# Fitting an antibody to a Bacteroidaceae N-acetyltransferase

The site on this Bacteroidaceae N-acetyltransferase mixes greasy side chains with acidic and polar ones. A binder has to cover the nonpolar surface without stripping water from nearby polar groups and leaving them unpartnered.

The target sequence: MNPKVLKSNNNYPFKNFSGTVWYVAMGDGDISGFMPLKRNNTGFHIDNYYISDDDPSVIDSLLDSLTEAMNNGKFSLTALVHKRHVRDFRRNHFNTTIELSEYDMMQYAPVGYE

The starting antibody Fv: VH: QVQLVQSGAEVKKPGASVKVSCKASGYTFTDHYIHWVRQAPGQGLEWMGYIDPEDGATKYAQNFQDRVTMTRDTSISTAYMELSRLRSDDTAVYYCARSIDIPYGDDIFAYWGQGTTVTVSS VL: DIVMSQSPSSLSASVGDRVTITCKSSQSLYEENLDINFLAWYQQKPGKSPKLLIYWGSTLQSGVPDRFSGSGSGTDFTLTISSLQPEDFATYYCQQLRVPLTFGQGTKLEIK

Predicted structure:
Amino acid sequence: MNPKVLKSNNNYPFKNFSGTVWYVAMGDGDISGFMPLKRNNTGFHIDNYYISDDDPSVIDSLLDSLTEAMNNGKFSLTALVHKRHVRDFRRNHFNTTIELSEYDMMQYAPVGYE
Amino acid sequence: QVQLVQSGAEVKKPGASVKVSCKASGYTFTDHYIHWVRQAPGQGLEWMGYIDPEDGATKYAQNFQDRVTMTRDTSISTAYMELSRLRSDDTAVYYCARSIDIPYGDDIFAYWGQGTTVTVSS
Amino acid sequence: DIVMSQSPSSLSASVGDRVTITCKSSQSLYEENLDINFLAWYQQKPGKSPKLLIYWGSTLQSGVPDRFSGSGSGTDFTLTISSLQPEDFATYYCQQLRVPLTFGQGTKLEIK
Repeated sequence: MNPKVLKSNNNYPFKNFSGTVWYVAMGDGDISGFMPLKRNNTGFHIDNYYISDDDPSVIDSLLDSLTEAMNNGKFSLTALVHKRHVRDFRRNHFNTTIELSEYDMMQYAPVGYE
Repeated sequence: QVQLVQSGAEVKKPGASVKVSCKASGYTFTDHYIHWVRQAPGQGLEWMGYIDPEDGATKYAQNFQDRVTMTRDTSISTAYMELSRLRSDDTAVYYCARSIDIPYGDDIFAYWGQGTTVTVSS
Repeated sequence: DIVMSQSPSSLSASVGDRVTITCKSSQSLYEENLDINFLAWYQQKPGKSPKLLIYWGSTLQSGVPDRFSGSGSGTDFTLTISSLQPEDFATYYCQQLRVPLTFGQGTKLEIK
């Protein structure tokens, strides 16, 4: 994983990995994106992700896998989403809960597991 | 050394427009939003909106939505705020501001221009 | 919009005094996933631009003297100056950090 890429995506270095699960997208032998999940009281949270070239198909691929996992486990998923990706997250059924200037806090509620 | 240097004071008549400039230096101009904040004489601070210099996308406070235009020229690292249909209660000091360099600090204003006094009188 | 209320509107104090200024928001500013309160404090002297003092409710900005401190969480926040200095006579503003951004009306701190 390229530390420079992580820094440019959200200005954090690597986080403590206790309780962290990484979802990684691959394209042509390279990492095309990733979303680290942190456990919280109601489910999981994403705040340090990377999408190569802001490719919407990479976002869709990662979020399809993540939301399926959240549905299976009946967990909510919150994400701190760059403004340029808000439309892509909304397409994947995330909704804005808090607006900042350069980010939205967004939430996905699990469906269909009763 | 981040610096924001604003254009000089303006005196305008009601109904006119004013365009204030904010020249940035000491960082990559397109990496940070520019916010505009005004302060009427003897009053508090009022947020007007922001611009993303990368693509020119803007967000305006409701009170200014129909009168403010924020633009930028990336070739000279300069942001602009234009306020139209000026009224006497638009008399204020207008500031540009940039966020602190920390994660999730997008709305914490560590860097301010020196301010531009706009006086609207007949 | 989130309304920010500061108290008092003004106060007079002497050099060496301990001063507290309060700020209340109409909605909670605490974000549990980040463990952050979306609140900042600024100092402004006449004819000058605002100066950032504290962010996230309690984090001291680099270069700000440690006699300044911030406390509180959620809706109630306090700025404290532990031993007032001559250069601290100014107007102080709180700001909530969610869009649309709003400021408190200010607290003017004057020499007694």

Nothing here is measured: every structure and every outcome is a computed prediction. Antibody residues carry HC for the heavy chain or LC for the light chain, and unlabelled residues belong to the target. Numbering is sequential along each chain.

In the starting model, both chains gather around the target stretch from Ile98 to Tyr103. Each step mutates the current lead, the best design so far, and is judged against it.

## The aromatic rings around target Leu100 and Ser101

Step 1 puts serine in place of HC Tyr33 and isoleucine in place of LC Phe38. The double substitution is predicted to reduce affinity for the target sharply. In the current lead, HC Tyr33 lies against Ser101 and Glu102, while LC Phe38 covers Leu100. The variant cannot be placed reliably, so its contacts are unknown. Smaller side chains may leave this stretch poorly covered, though neither mutation can be blamed alone.

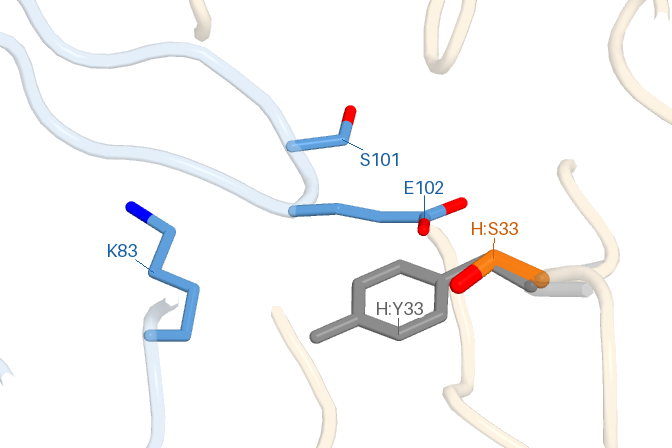
Serine (orange) in place of HC Tyr33 (gray), overlaid on the earlier pose, with target Lys83, Ser101 and Glu102 in blue. Here and below, any dashes link polar atoms that lie close in one sampled model; the text counts only contacts that most of the models share.

Step 2 brings serine in place of HC His35 and tryptophan in place of HC Tyr104. As I read the prediction, the pair is a large loss for binding. HC His35 only grazes Ser101, whereas HC Tyr104 rests on Asp47 and Leu80. No dependable model of the new complex emerges. The larger ring may fit badly, or the histidine may support neighbouring loops. The starting design remains the current lead.

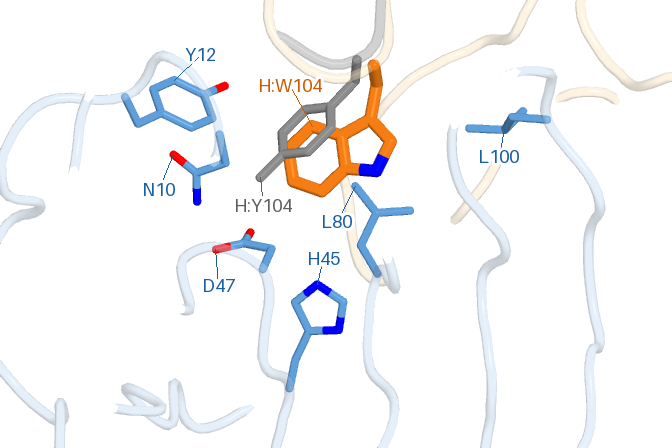
Tryptophan in place of HC Tyr104, overlaid on the earlier pose, with target Asn10, Tyr12, His45, Asp47, Leu80 and Leu100.

## CDR-H3 beside target Glu102 and Tyr103

Step 3 sets phenylalanine in place of HC Asp106, and under this mutation predicted binding is better. The aspartate touches Glu102 and Tyr103 and hydrogen bonds to the Glu102 backbone. Phenylalanine gives up that bond and settles against Leu80, Leu100 and Tyr103, while LC Phe38 gains contact with Ile98. The likely benefit is twofold: a ring covers nonpolar surface, and a negative charge leaves an acidic neighbourhood. This variant becomes the current lead.

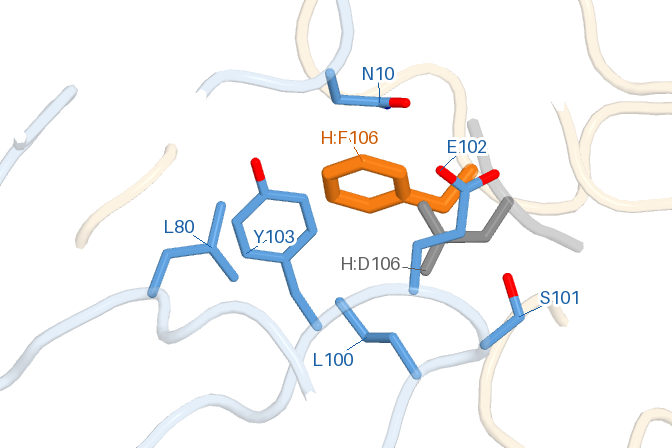
Phenylalanine in place of HC Asp106, with target Asn10, Leu80, Leu100, Ser101, Glu102 and Tyr103.

Step 4 tries proline in place of HC Phe106. For this variant, predicted binding persists about unchanged. Proline touches Glu102 and Tyr103 but misses both leucines, so the contacts do not explain the tie. Perhaps removing the aspartate accounts for part of the previous gain. The current lead keeps phenylalanine.

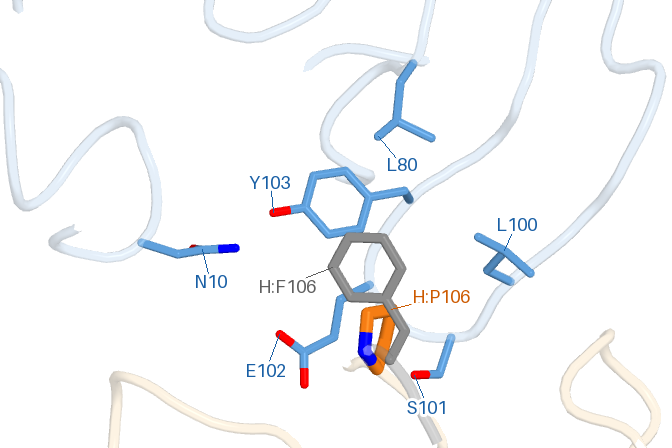
Proline in place of HC Phe106, with target Asn10, Leu80, Leu100, Ser101, Glu102 and Tyr103.

## The polar contacts of CDR-L1, CDR-H2 and CDR-H3

Step 5 introduces tyrosine in place of both HC His32 and LC Asn33. The substitutions reduce predicted affinity. HC position 32 makes no lasting target contact with either side chain. LC Asn33 hydrogen bonds to Asn40 and leans on His45; tyrosine touches both but forms no such bond. That loss is a plausible cause, although an indirect effect from the heavy chain remains possible.

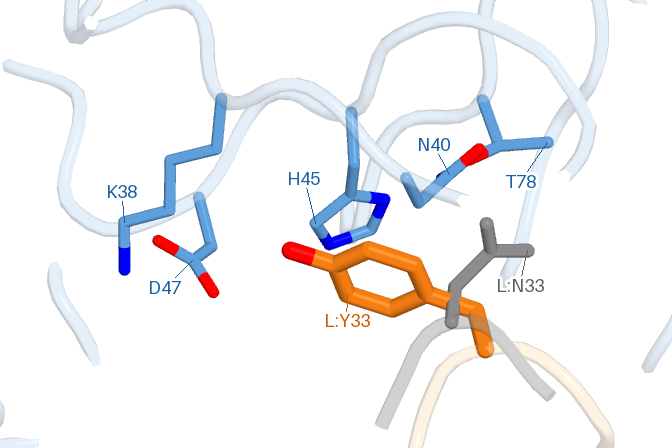
Tyrosine in place of LC Asn33, with target Lys38, Asn40, His45, Asp47 and Thr78.

Step 6 has lysine in place of HC Asp31 and leucine in place of HC Tyr50. I read the pair as a loss for predicted binding. HC position 31 has no steady hold on the target either way. Leucine still touches Ser101, but it lacks the hydroxyl through which tyrosine bonds to that residue's backbone. LC Phe38 also loses Ile98. Nonpolar contact alone seems a poor replacement here.

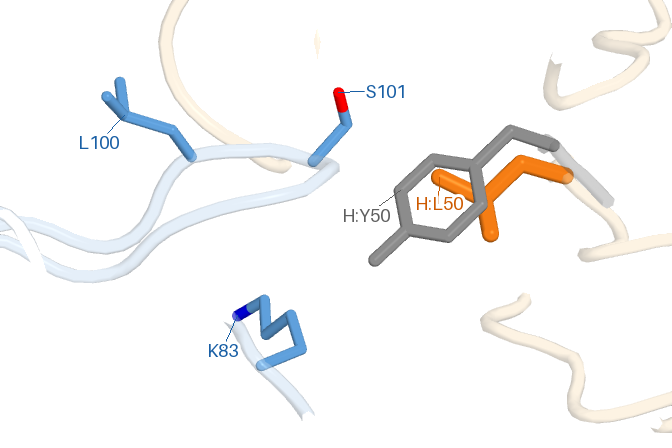
Leucine in place of HC Tyr50, with target Lys83, Leu100 and Ser101.

Step 7 uses histidine in place of HC Lys59 and valine in place of HC Pro103. Under these mutations, computed binding is far worse. HC Lys59 forms a salt bridge with Glu99, while HC Pro103 has no consistent partner. The variant's placement is uncertain. Histidine, shorter and mostly uncharged, would probably not sustain the bridge, and replacing proline may also alter the loop.

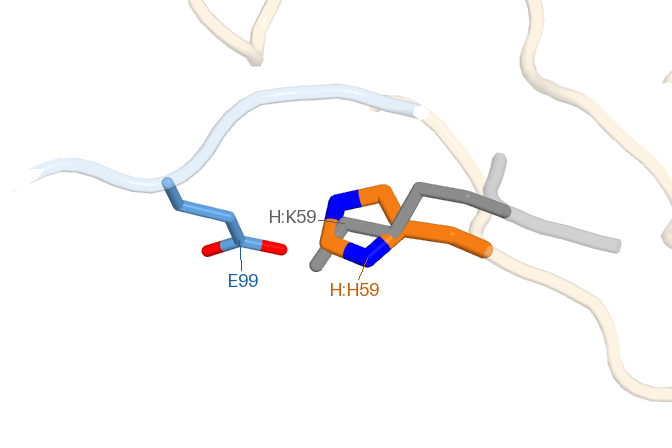
Histidine in place of HC Lys59, with target Glu99.

Step 8 puts phenylalanine in place of HC Asp107. For this variant, binding is expected to deteriorate severely. The aspartate hydrogen bonds to both the backbone and the side chain of Ser101. A phenyl ring can make neither bond, which probably explains the result, although there is no trustworthy structure to inspect. The same exchange helps one position earlier, so judge each aspartate by its own partners. The design from step 3 remains the current lead.

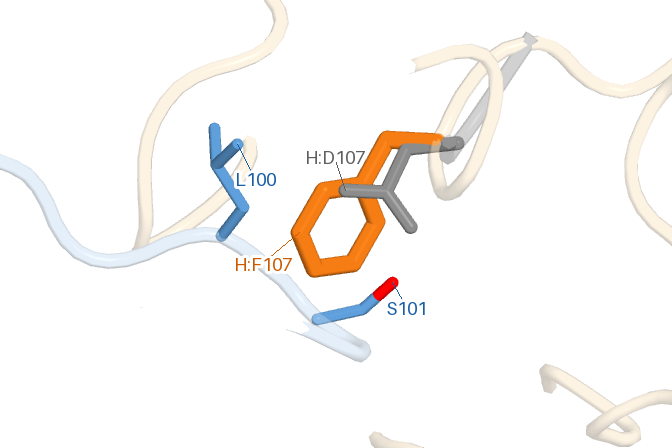
Phenylalanine in place of HC Asp107, overlaid on the earlier pose, with target Leu100 and Ser101.

## The light chain along target Ile98 and Glu99

Step 9 combines glutamine in place of HC Pro103 with methionine in place of LC Arg98. The double substitution enhances predicted affinity. Glutamine reaches Asn48 with a hydrogen bond that proline's side chain cannot offer. Methionine keeps the arginine's contact with Ile98, and an uncharged, greasy side chain may suit that partner better. Either or both could supply the gain, and both enter the current lead.

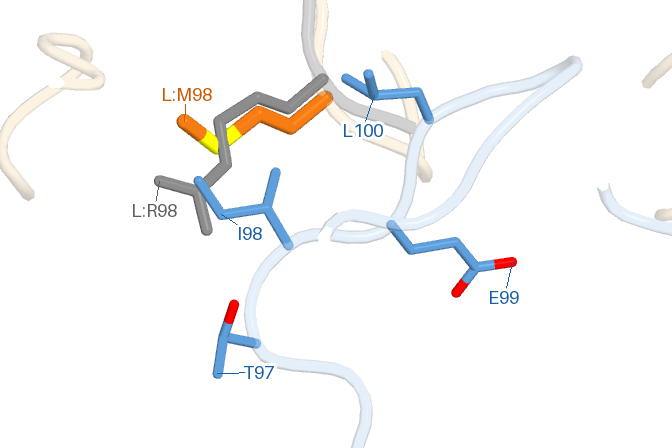
Methionine in place of LC Arg98, with target Thr97, Ile98, Glu99 and Leu100.

Step 10 tries alanine in place of LC Val99. The way I see the prediction, this is a heavy loss for binding. Valine makes a backbone-to-backbone hydrogen bond with Glu99 and nestles against Glu99, Leu100 and Ser101. The alanine variant finds no convincing fit. Alanine has the same backbone groups, so the missing methyl groups probably matter, perhaps by filling space and steadying that bond.

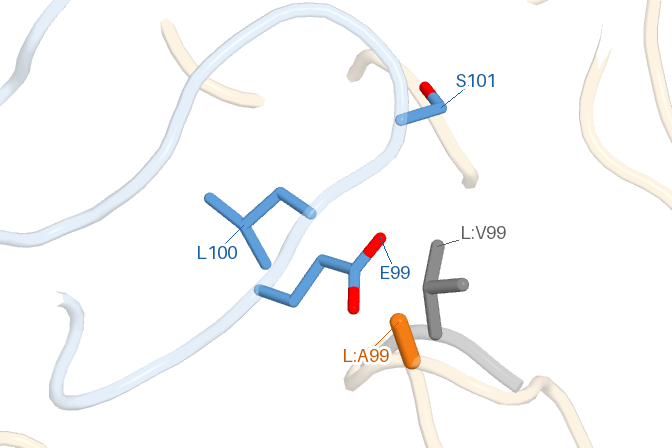
Alanine in place of LC Val99, overlaid on the earlier pose, with target Glu99, Leu100 and Ser101.

Step 11 brings arginine in place of HC Tyr50 and leucine in place of LC Glu31. Under this pair, modelled binding is much worse. Arginine trades the tyrosine's hold on Ser101 for a salt bridge with Glu102. Leucine retains Ile98 and Met105 and adds Leu100. Elsewhere, HC Tyr33 gains a hydrogen bond to Glu102, and LC Met98 reaches Leu100. However, HC Tyr33 leaves Ser101, HC Phe106 leaves Leu80, and the bridge from HC Lys59 to Glu99 breaks. The new contacts apparently fail to repay the disruption.

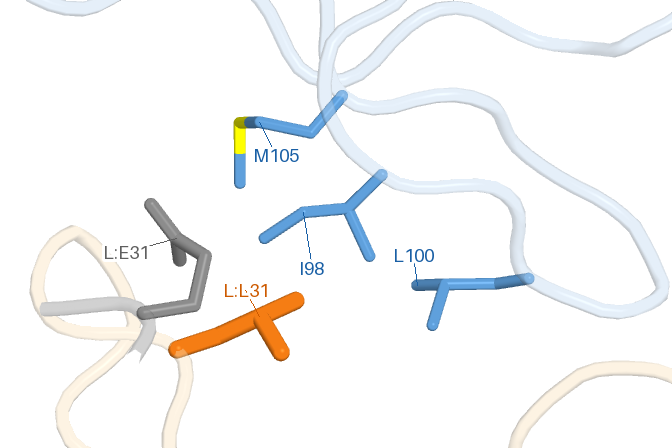
Leucine in place of LC Glu31, with target Ile98, Leu100 and Met105.

Step 12 sets histidine in place of LC Glu31 and asparagine in place of LC Val99. For this variant, predicted binding deteriorates greatly. Histidine preserves the contacts with Ile98 and Met105. Asparagine keeps the backbone bond, still touches Glu99 and Leu100, and now hydrogen bonds to Ser101, while HC Tyr104 gains contact with Asp47. These contacts do not explain the drop. Burying a polar amide beside Leu100 may be costly, but the histidine could also be responsible.

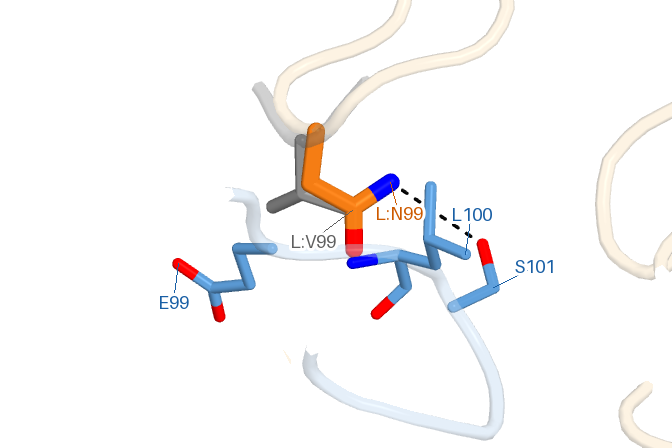
Asparagine in place of LC Val99, with target Glu99, Leu100 and Ser101.

## CDR-H3 and CDR-L3 around target Leu100 to Tyr103

Step 13 pairs tryptophan in place of HC Phe106 with isoleucine in place of LC Val99. The double substitution is roughly neutral with respect to predicted affinity. Tryptophan meets Leu80, Leu100, Glu102 and Tyr103, just as phenylalanine does in the current lead, and isoleucine reproduces the valine's contacts. Both positions seem to accept a slightly larger hydrophobe, unless opposing effects cancel. Neither mutation is kept.

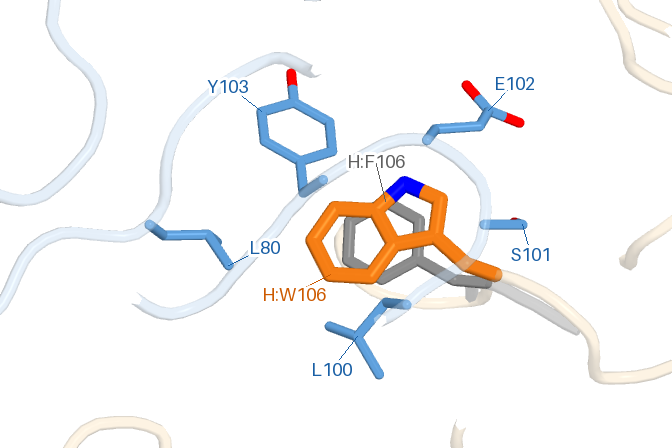
Tryptophan in place of HC Phe106, with the old binder overlaid on the new pose beside target Leu80, Leu100, Ser101, Glu102 and Tyr103.

Step 14 returns to proline in place of HC Phe106, which I now read as a loss for predicted binding. Proline again touches only Glu102 and Tyr103. This time HC Tyr50 also loses its bond to the Ser101 backbone. LC Asn33 shifts a hydrogen bond from Thr78 to Thr42, rests against Thr78, and cedes His45 to LC Leu34. These wider shifts may explain the difference from step 4: a mutation's effect can depend on the sequence around it.

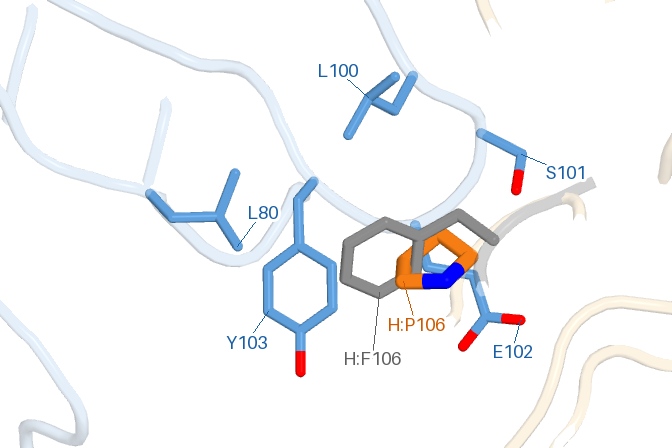
Proline in place of HC Phe106, with target Leu80, Leu100, Ser101, Glu102 and Tyr103.

Step 15 introduces arginine in place of HC Ser99 and asparagine in place of LC Leu97. Under these mutations, predicted binding is better. The serine hardly reaches Glu102, whereas arginine forms a salt bridge with it. LC position 97 only brushes Leu100 before and after, and HC Tyr104 gains contact with Asp47. The bridge is the likeliest contributor, though it is not tested alone. Unlike in step 11, Glu102 gains a partner without displacing established contacts. Both mutations join the current lead.

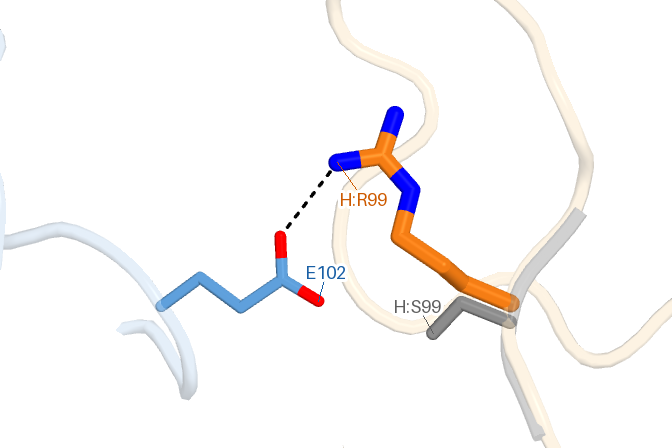
Arginine in place of HC Ser99, with target Glu102.

Step 16 restores proline in place of HC Gln103 and aspartate in place of HC Phe106. For this variant, binding is expected to deteriorate. The hydrogen bond to Asn48 disappears, and HC Tyr104 no longer rests on Asp47. Aspartate bonds to the backbones of Glu102 and Tyr103 and still touches Leu100, but it loses Leu80 and brings its charge close to that of Glu102. Repulsion and lost contacts plausibly outweigh the added bonds, so the result agrees with step 3.

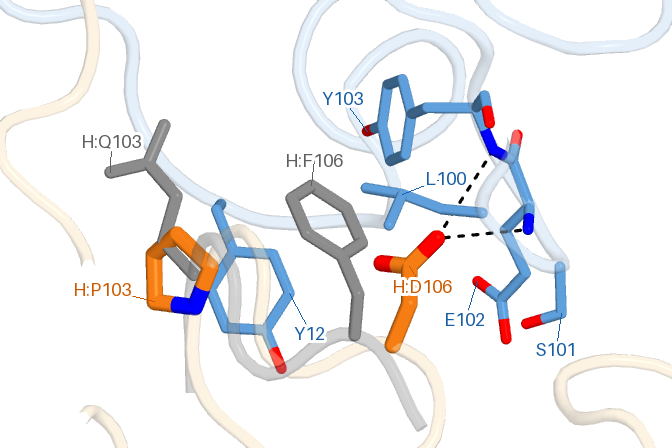
Aspartate in place of HC Phe106 and proline in place of HC Gln103, with the old binder overlaid on the new pose beside target Tyr12, Leu100, Ser101, Glu102 and Tyr103.

## The whole interface

The best design comes from step 15 and carries HC Arg99, HC Gln103, HC Phe106, LC Asn97 and LC Met98. It is predicted to bind far better than the start, and its interface is modelled with confidence.

Its sequence: VH: QVQLVQSGAEVKKPGASVKVSCKASGYTFTDHYIHWVRQAPGQGLEWMGYIDPEDGATKYAQNFQDRVTMTRDTSISTAYMELSRLRSDDTAVYYCARRIDIQYGFDIFAYWGQGTTVTVSS VL: DIVMSQSPSSLSASVGDRVTITCKSSQSLYEENLDINFLAWYQQKPGKSPKLLIYWGSTLQSGVPDRFSGSGSGTDFTLTISSLQPEDFATYYCQQNMVPLTFGQGTKLEIK

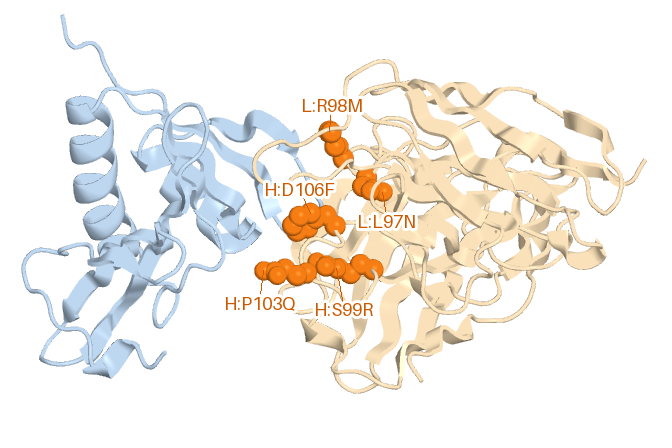
The final complex, with the target in pale blue, the binder in pale orange and side chains that differ from the start as orange spheres.

The predictions favor a binder that holds target Ser101 through hydrogen bonds from HC Tyr50 and HC Asp107, with the rings of HC Tyr33 and LC Phe38 alongside. They favor an aromatic side chain at HC position 106, over Leu80, Leu100 and Tyr103, and a branched hydrophobe at LC position 99, whose backbone pairs with Glu99. The two target glutamates are best met by long, positive side chains: HC Lys59 for Glu99 and HC Arg99 for Glu102. Around this core, HC Gln103 bonds to Asn48, HC Tyr104 to Asp47, and LC Asn33 to Asn40 and Thr78, while LC Met98 covers Ile98. Many of these preferences rest on paired mutations and remain inferences.

The predictions argue against an acid at HC position 106, a small or possibly a polar residue at LC position 99, and any new contact that costs the hydrogen bonds to target Ser101.